Student: The target is a carboxymuconolactone decarboxylase family protein from Rhodospirillales: MHGKLPETPELAAIRARETTIGVPLDYQRDMAEASPGSALRLQEIGRLVRENQSVPEPVAMMAALGATTAEDCGDCVQIYVNLALKAGVDKAMVKAALEHRYSDLPTDLKLGFCFGRTVSENDPMLLEKGQALEARFGRKALVDLALVVALARFYPTVKRALGHSRTCAEAKVKI

The starting design is a 77-residue minibinder: NFEERIDEFFREQSYEELVEDLVYILYYLWYRALIRNGEEEELDEEAEEFMEEALEILKGMDREELKELFKKLVDYL

Predicted complex (target, then binder):
């Protein structure tokens, strides 16, 4: 158990972010304690990607969700379940995506999810999924979503590097 | 859900704790903007004045107003 740390701007920002994502960010608290500058940079990287979007937020969140399903990490998936729901994606659609029932997804949500998943897995179909996304939303959207997909993988990578992924593979996702 | 988590966050804290959290969140956003613009790292006098002014403004708000402000601020985090 962390002792009660002095309140700092970084810790206040982390606690506020937890209300949005719905999972604990203990690894980021450890970062802020050991290297406040690194914690700030992590938050800034996320903000910069989120600010530059060319598609409806539901599509972007489904792409992030698809990307994280390749991470075998329940808490990481839970973040994008929560963010997709906040963006207005129906629970039934999130469930369909996680259960691989792609024919039950609206076209735009399926495009996002499958793009994120295939890129993250380096699936042979990734080029086709990217081309379909580009045809629907344009080249700028493809480029912007590439960053969204990378960002979704960025946090689990940092978390693993800091030793905070002990039971992530077995965590149960709640919808 | 998001709304329930916001409600719980506010319910679990005293008014004074909420004001303090929001002062720190506002300062974080301001400080981050200064760094982004390549501003000086030494902001001691401006930091104190900023936080004092933020505190004065926030103390003029009730819990519901603070909650609505919090919802807007988290979008920038």
């Amino acid at each position: 158990m962390h002792g009660k740390l002095p309140e700092t701007p970084e810790l206040a920002a982390i606690r506020a972010r937890e209300t949005t994502i719905g999972v604990p960010l203990d690894y980021q608290r450890d970062m802020a304690e050991a290297s406040p500058g690194s914690a700030l940079r992590l938050q800034e990287i996320g903000r910069l990607v989120r600010e530059n979007q060319s598609v409806p937020e539901p599509v972007a969140m489904m792409a992030a969700l698809g990307a994280t399903t390749a991470e075998d990490c329940g808490d990481c998936v839970q973040i994008y379940v929560n963010l997709a729901l906040k963006a207005g994606v129906d629970k039934a659609m999130v469930k369909a995506a996680l259960e691989h029932r792609y024919s039950d997804l609206p076209t735009d949500l399926k495009l996002g999810f499958c793009f994120g998943r295939t890129v993250s897995e380096n699936d042979p179909m990734l080029l086709e999924k990217g081309q379909a996304l580009e045809a629907r939303f344009g080249r700028k959207a493809l480029v912007d979503l590439a960053l969204v997909v990378a960002l979704a993988r960025f946090y689990p990578t940092v978390k693993r590097a800091l030793g905070h992924s002990r039971t992530c593979a077995e965590a149960k996702v709640k919808i | 859900n998001f709304e329930e988590r916001i409600d719980e966050f506010f319910r679990e804290q005293s008014y004074e704790e909420l004001v303090e959290d929001l002062v720190y969140i506002l300062y974080y956003l301001w400080y981050r903007a200064l760094i982004r613009n390549g501003e000086e790292e030494e902001l001691d006098e401006e930091a104190e004045e900023f936080m004092e002014e933020a505190l004065e403004i926030l103390k003029g708000m009730d819990r519901e107003e603070l909650k609505e402000l919090f919802k807007k601020l988290v979008d920038y985090l």

Where do they meet?

Tutor: Mainly along the target's helix from Pro9 to Thr20, and a helical stretch bearing Leu40, Glu44 and Arg47. The binder contacts them through its first, second and fourth helices. Every structure and binding effect here is computed, so however plausible, none is a measurement. We compare each variant with the reference, the best design so far.

Student: Does changing the binder's Arg5 to Phe, Tyr24 to Met and Arg32 to Asp bring stronger binding?

Tutor: No, predicted binding weakens greatly, and no reliable pose emerges. In the reference, Arg5 hydrogen-bonds to the target's backbone at Thr19 and Thr20, Tyr24 lies against target Thr8 and Pro9, and Arg32 pairs with target Glu44. Phe cannot make those hydrogen bonds and Asp might repel Glu44, but the effects cannot be separated.

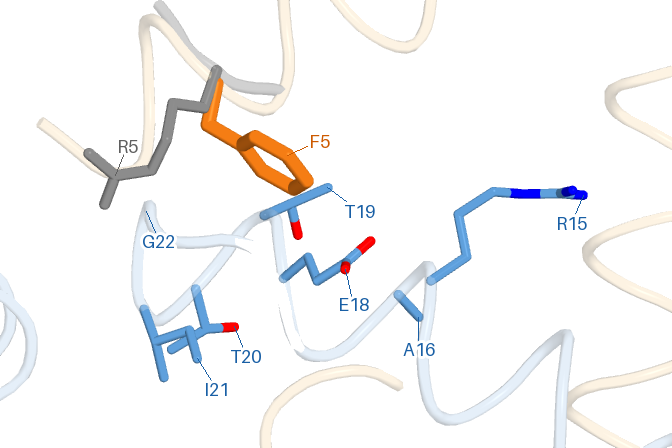
Arg5 to Phe, overlaid on the reference pose near target Thr19, Thr20 and Gly22, with the old side chain gray, the new one orange and target residues blue. Each close-up shows one of several predicted models, with close polar atoms joined by dashes; some don't hold up in repeat predictions, and the text doesn't count them.

Student: How do Phe2 to Ser and Val74 to Leu look for binding?

Tutor: Promising: predicted binding improves, and this becomes the reference. In the first helix, Ser2 keeps Phe2's contact with target Lys86 but gives up Thr19 and Thr20. In the fourth, Leu74 meets target Ala16 as Val did, perhaps filling the space better. Binder Asp75 loses its salt bridge to Lys86, so the contacts do not readily explain the gain.

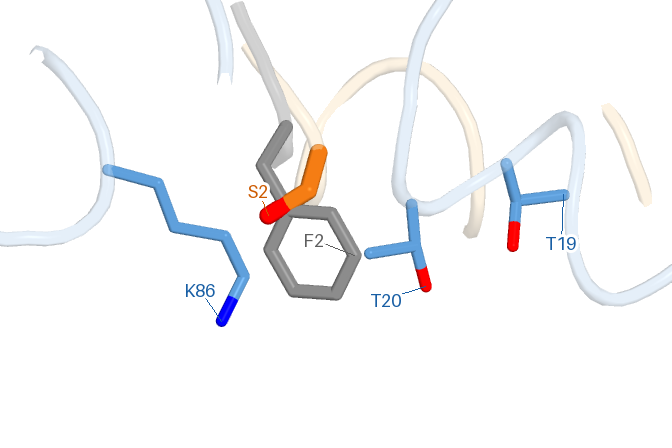
Phe2 to Ser, beside target Thr19, Thr20 and Lys86.

Student: What do Tyr24 to Met and Tyr28 to Met do to affinity?

Tutor: They reduce it, by prediction, so the reference stays. Both sit in the second helix. Met24 loses target Leu5 and Pro6 while gaining Ala12, and Met28 keeps target Pro9, Ala13 and Leu40 but loses Glu10. Flexible chains may cover this surface less well than flat rings.

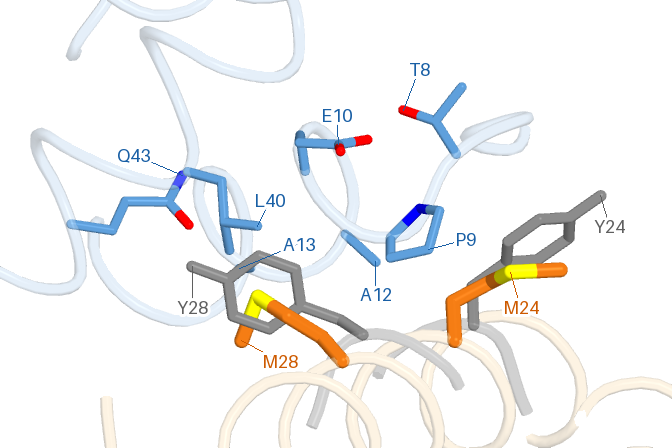
Tyr24 to Met and Tyr28 to Met, with target Pro9, Glu10, Ala12, Ala13 and Leu40.

Student: Can a variant with Ile6 to Leu, Glu17 to Asp and Tyr28 to Glu out-bind the reference?

Tutor: No, it is predicted to fall far short, with no dependable pose. Ile6 only grazes target Thr19 in the reference, and Glu17 has no lasting contact. That makes Glu28 the natural suspect, since it would put a negative charge by the target's Glu10 and nonpolar Leu40.

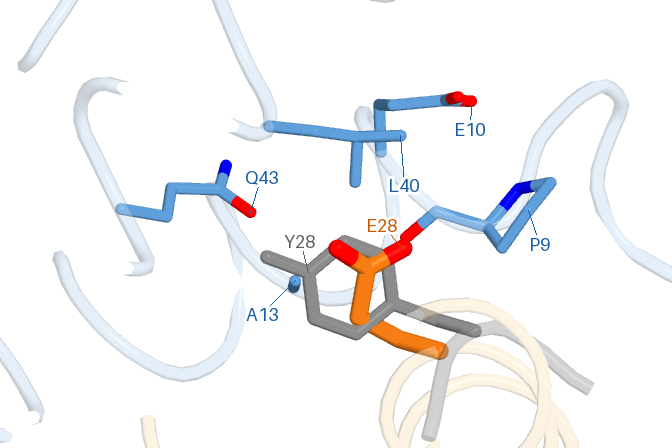
Tyr28 to Glu, among target Pro9, Glu10, Ala13 and Leu40.

Student: Do Arg5 to Gln, Glu20 to Leu and Arg32 to Val strengthen binding?

Tutor: No, computed binding is far weaker, and the binder has no settled placement. Gln can donate hydrogen bonds but may be too short to reach the backbone Arg5 holds. Val32 cannot pair with target Glu44, and replacing Glu20 alters a contact with target Met1 and Leu5. Any could contribute.

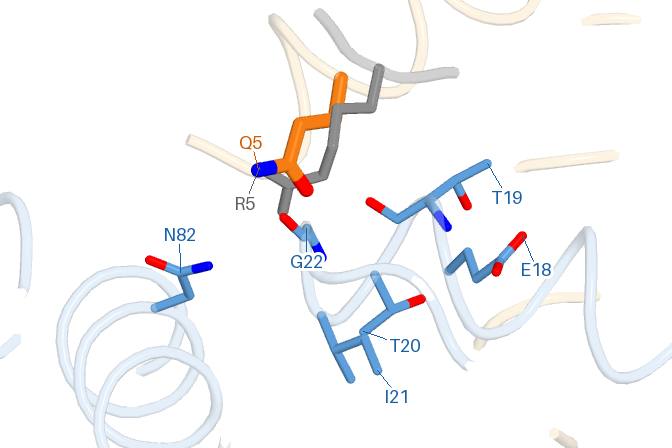
Arg5 to Gln, near target Thr19, Thr20 and Gly22.

Student: How does binding look with Tyr31 to Trp, Leu74 to Val and Tyr76 to Met?

Tutor: Poor; it deteriorates sharply in the prediction. Trp31 rests on target Leu40, while binder Arg32 loses that contact, possibly through crowding. Val74 touches target Thr20 instead of Ala16, and Met76, like the Tyr, only brushes target Arg47. This fits a preference for Leu74 without proving it.

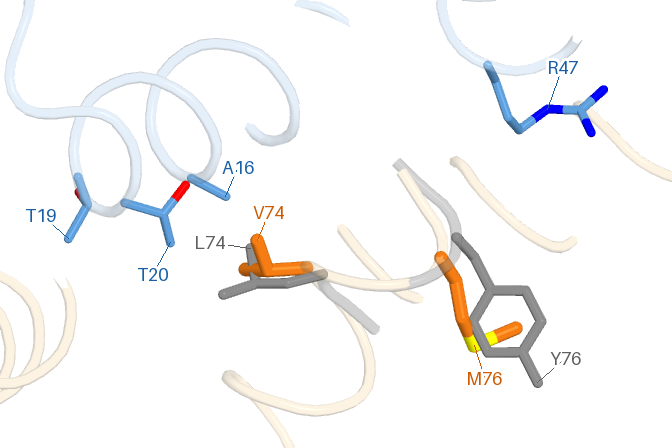
Leu74 to Val and Tyr76 to Met, with target Ala16, Thr20 and Arg47.

Student: What happens to affinity with Asp21 to Trp and Tyr28 to His?

Tutor: Predicted affinity stays about the same, and so does the reference. Trp21 trades a salt bridge with target Arg15 for packing against Leu5, Pro6, Ala12 and Arg15. His28 loses target Leu40 but hydrogen-bonds to Gln43. Binder Phe9 and Ile25 also lose contacts, so gains and losses may cancel.

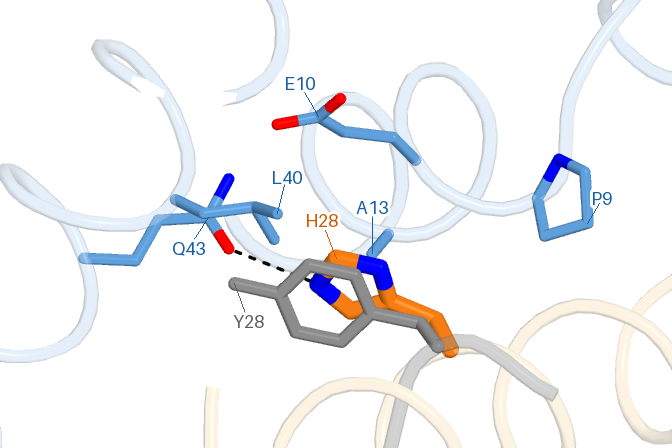
Tyr28 to His, beside target Pro9, Glu10, Ala13, Leu40 and Gln43.

Student: Can Arg5 to His, Ile6 to Met and Glu17 to Arg together beat the reference?

Tutor: No, they fall far behind in the prediction, without a trustworthy pose. Positions 6 and 17 offer little contact in the reference, so suspicion rests on His5, which lacks the length and steady positive charge Arg brings to the end of the target's helix.

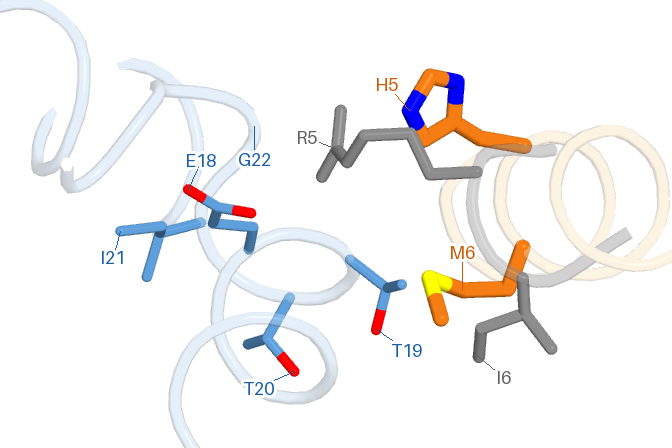
Arg5 to His and Ile6 to Met, overlaid on the reference pose by target Thr19, Thr20 and Gly22.

Student: Do Gln13 to Asp, Ile25 to Phe and Leu77 to Gln give tighter binding?

Tutor: No, expected binding weakens greatly. Asp13, in a loop, loses a faint contact with target Arg15. Phe25 spreads from target Ala12 onto Ala13 and Ala16, and the terminal Gln77 hydrogen-bonds to the target's backbone at Ala13 and Arg17. Yet binder Ser2, Tyr28 and Arg32 each lose a contact. The bulkier ring or the polar terminus may unsettle the fit.

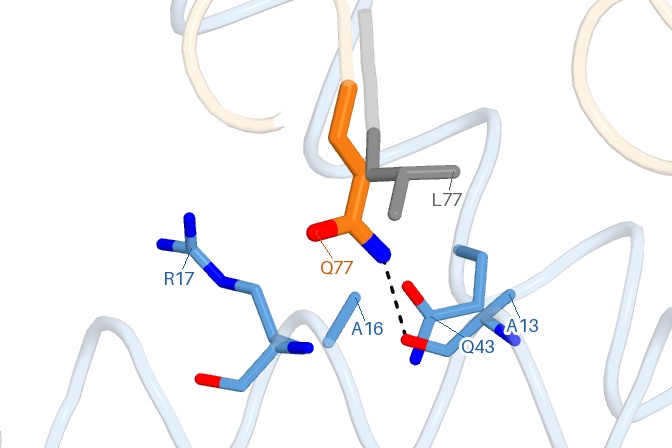
Leu77 to Gln, near target Ala13, Ala16 and Arg17.

Student: How do Phe9 to Gln and Glu20 to His look?

Tutor: Poor, with a large drop in predicted binding. Phe9 lies against target Arg15 and Thr19, whereas Gln9 offers only a hydrogen bond to Thr19. His20 gives up target Met1 and bonds to the backbone of Pro6. Binder Phe70 also loses Thr19, suggesting that new hydrogen bonds do not repay the lost nonpolar cover.

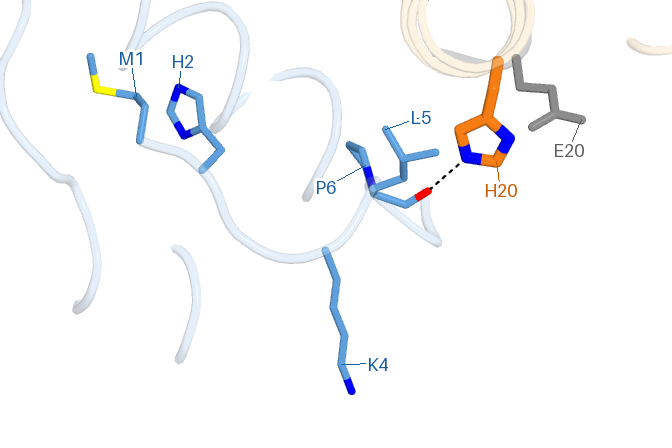
Glu20 to His, with target Met1, Leu5 and Pro6.

Student: What do Phe9 to Met and Tyr28 to Arg do to affinity?

Tutor: They lower predicted affinity a great deal. Met9 hardly reaches target Arg15 and Thr19. Arg28 hydrogen-bonds to target Gln43 and keeps Ala13, but abandons Pro9, Glu10 and Leu40. Both replacements remove a ring, and the thinner packing probably matters.

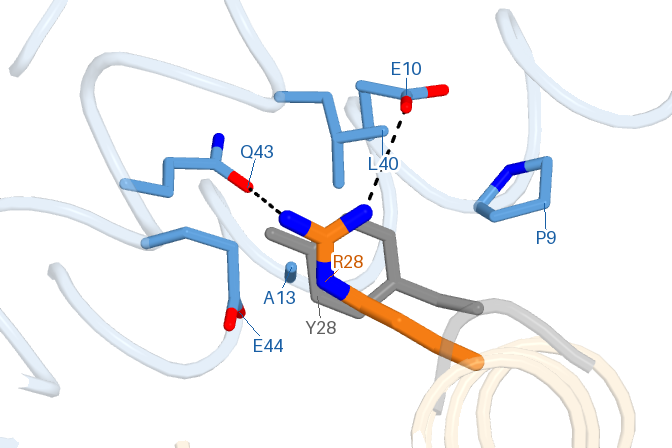
Tyr28 to Arg, among target Pro9, Glu10, Ala13, Leu40 and Gln43.

Student: Can the variant with Asp21 to Glu and Tyr28 to Phe out-bind the reference?

Tutor: Yes, it is predicted to, and it becomes the reference. Glu21 keeps the salt bridge with target Arg15, despite nearing the like-charged Glu7. Phe28 retains Tyr's partners and adds target Gln43, which now also hydrogen-bonds to binder Arg32 and the backbone of Leu77. Dropping the hydroxyl may let the ring settle better, though Glu21 could share the credit.

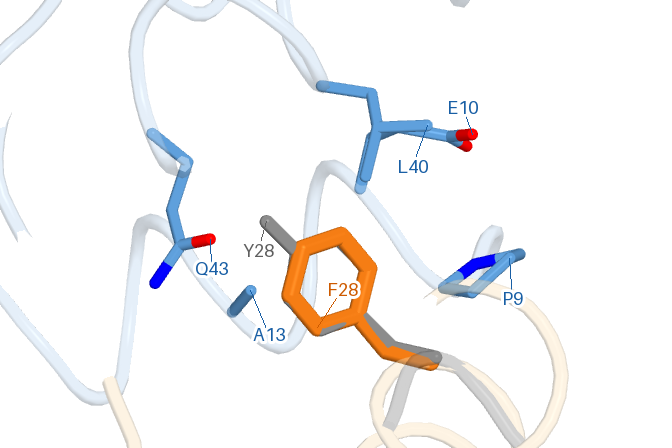
Tyr28 to Phe, against target Pro9, Glu10, Ala13, Leu40 and Gln43.

Student: Do Arg5 to Leu and Ile6 to Ser bring stronger binding?

Tutor: No, modelled binding is much weaker, and the pose is unresolved. Leu's side chain cannot hydrogen-bond to the backbone of target Thr19 and Thr20. Ile6 makes little contact, though Ser could destabilize the binder's own helix.

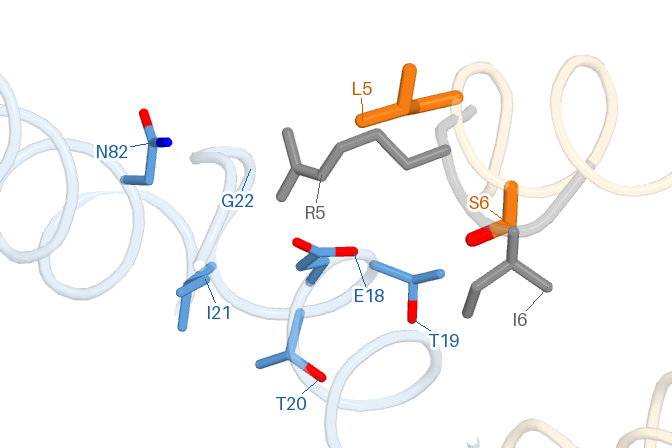
Arg5 to Leu and Ile6 to Ser, overlaid on the reference pose near target Thr19, Thr20 and Gly22.

Student: How does binding look with Arg5 to Tyr, Tyr31 to Asp and Leu74 to Val?

Tutor: Poor; it falls steeply in the prediction, with no convincing pose. Tyr5 is unlikely to reproduce Arg's backbone bonds. Tyr31 in this reference touches target Pro9 and Leu40 and hydrogen-bonds to Glu10, which Asp would tend to repel. Val74 also shortens the side chain facing target Ala16.

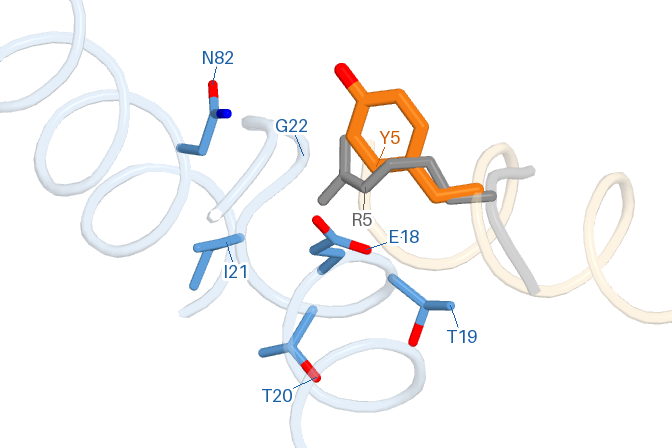
Arg5 to Tyr, beside target Thr19, Thr20 and Gly22.

Student: What do Glu8 to Lys, Tyr24 to Asn and Tyr31 to Lys do to affinity?

Tutor: They raise predicted affinity, and all are kept. Lys31 forms a salt bridge with target Glu10 and still lies on Leu40, a plausible source of the gain. Position 8 has no lasting contact either way. Asn24 only skims target Pro6, Pro9 and Ala12, so Tyr24's packing on Glu7, Thr8 and Pro9 appears dispensable here.

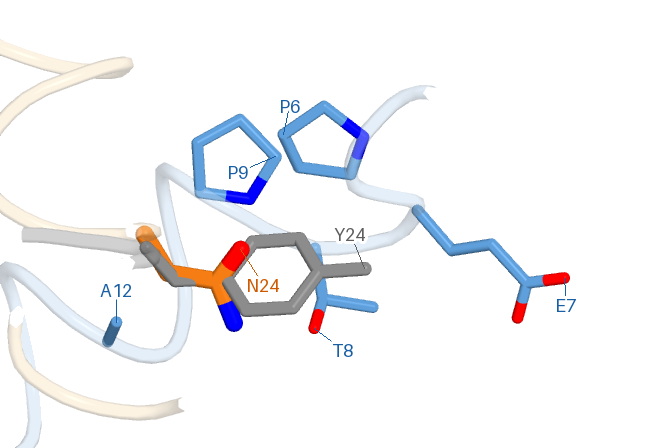
Tyr24 to Asn, near target Pro6, Pro9 and Ala12.

Student: Which design is best overall?

Tutor: That last variant, predicted to bind far better than the start, with a confidently modelled interface. It carries Ser2, Lys8, Glu21, Asn24, Phe28, Lys31 and Leu74: NSEERIDKFFREQSYEELVEELVNILYFLWKRALIRNGEEEELDEEAEEFMEEALEILKGMDREELKELFKKLLDYL

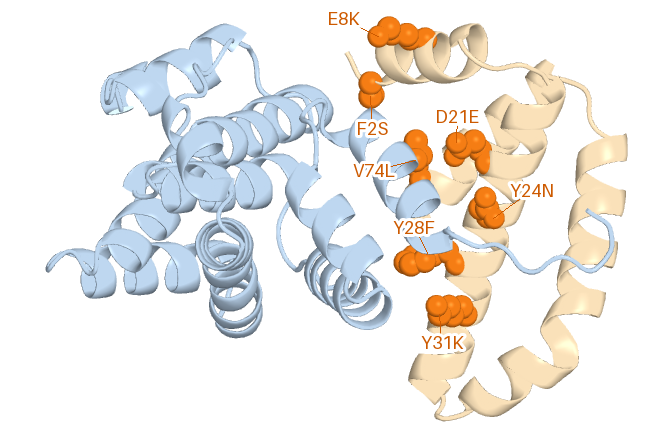
The final complex, with the target pale blue, the binder pale orange and side chains that differ from the start as orange spheres.

Student: So what does this target want from a binder?

Tutor: The predictions favor Arg5 bonding to the target's backbone at Thr19 and Thr20. Every variant replacing it loses a reliable pose, though none changes it alone. They favor rings at binder positions 9 and 28, with Phe9 on target Arg15 and Thr19, and Phe28 across Pro9, Ala13 and Leu40. The binder's nonpolar Ile25, Leu74 and Leu77 cover target Ala12, Ala16 and Ala13, respectively.

Around that packing, the best design pairs binder Glu21 with target Arg15, Lys31 with Glu10, and Arg36 with Glu44, while binder Arg32 bonds to target Gln43. The predictions argue against acidic side chains at 28, 31 or 32, and against giving up the rings at 9 and 28 for flexible chains, even ones that add a hydrogen bond.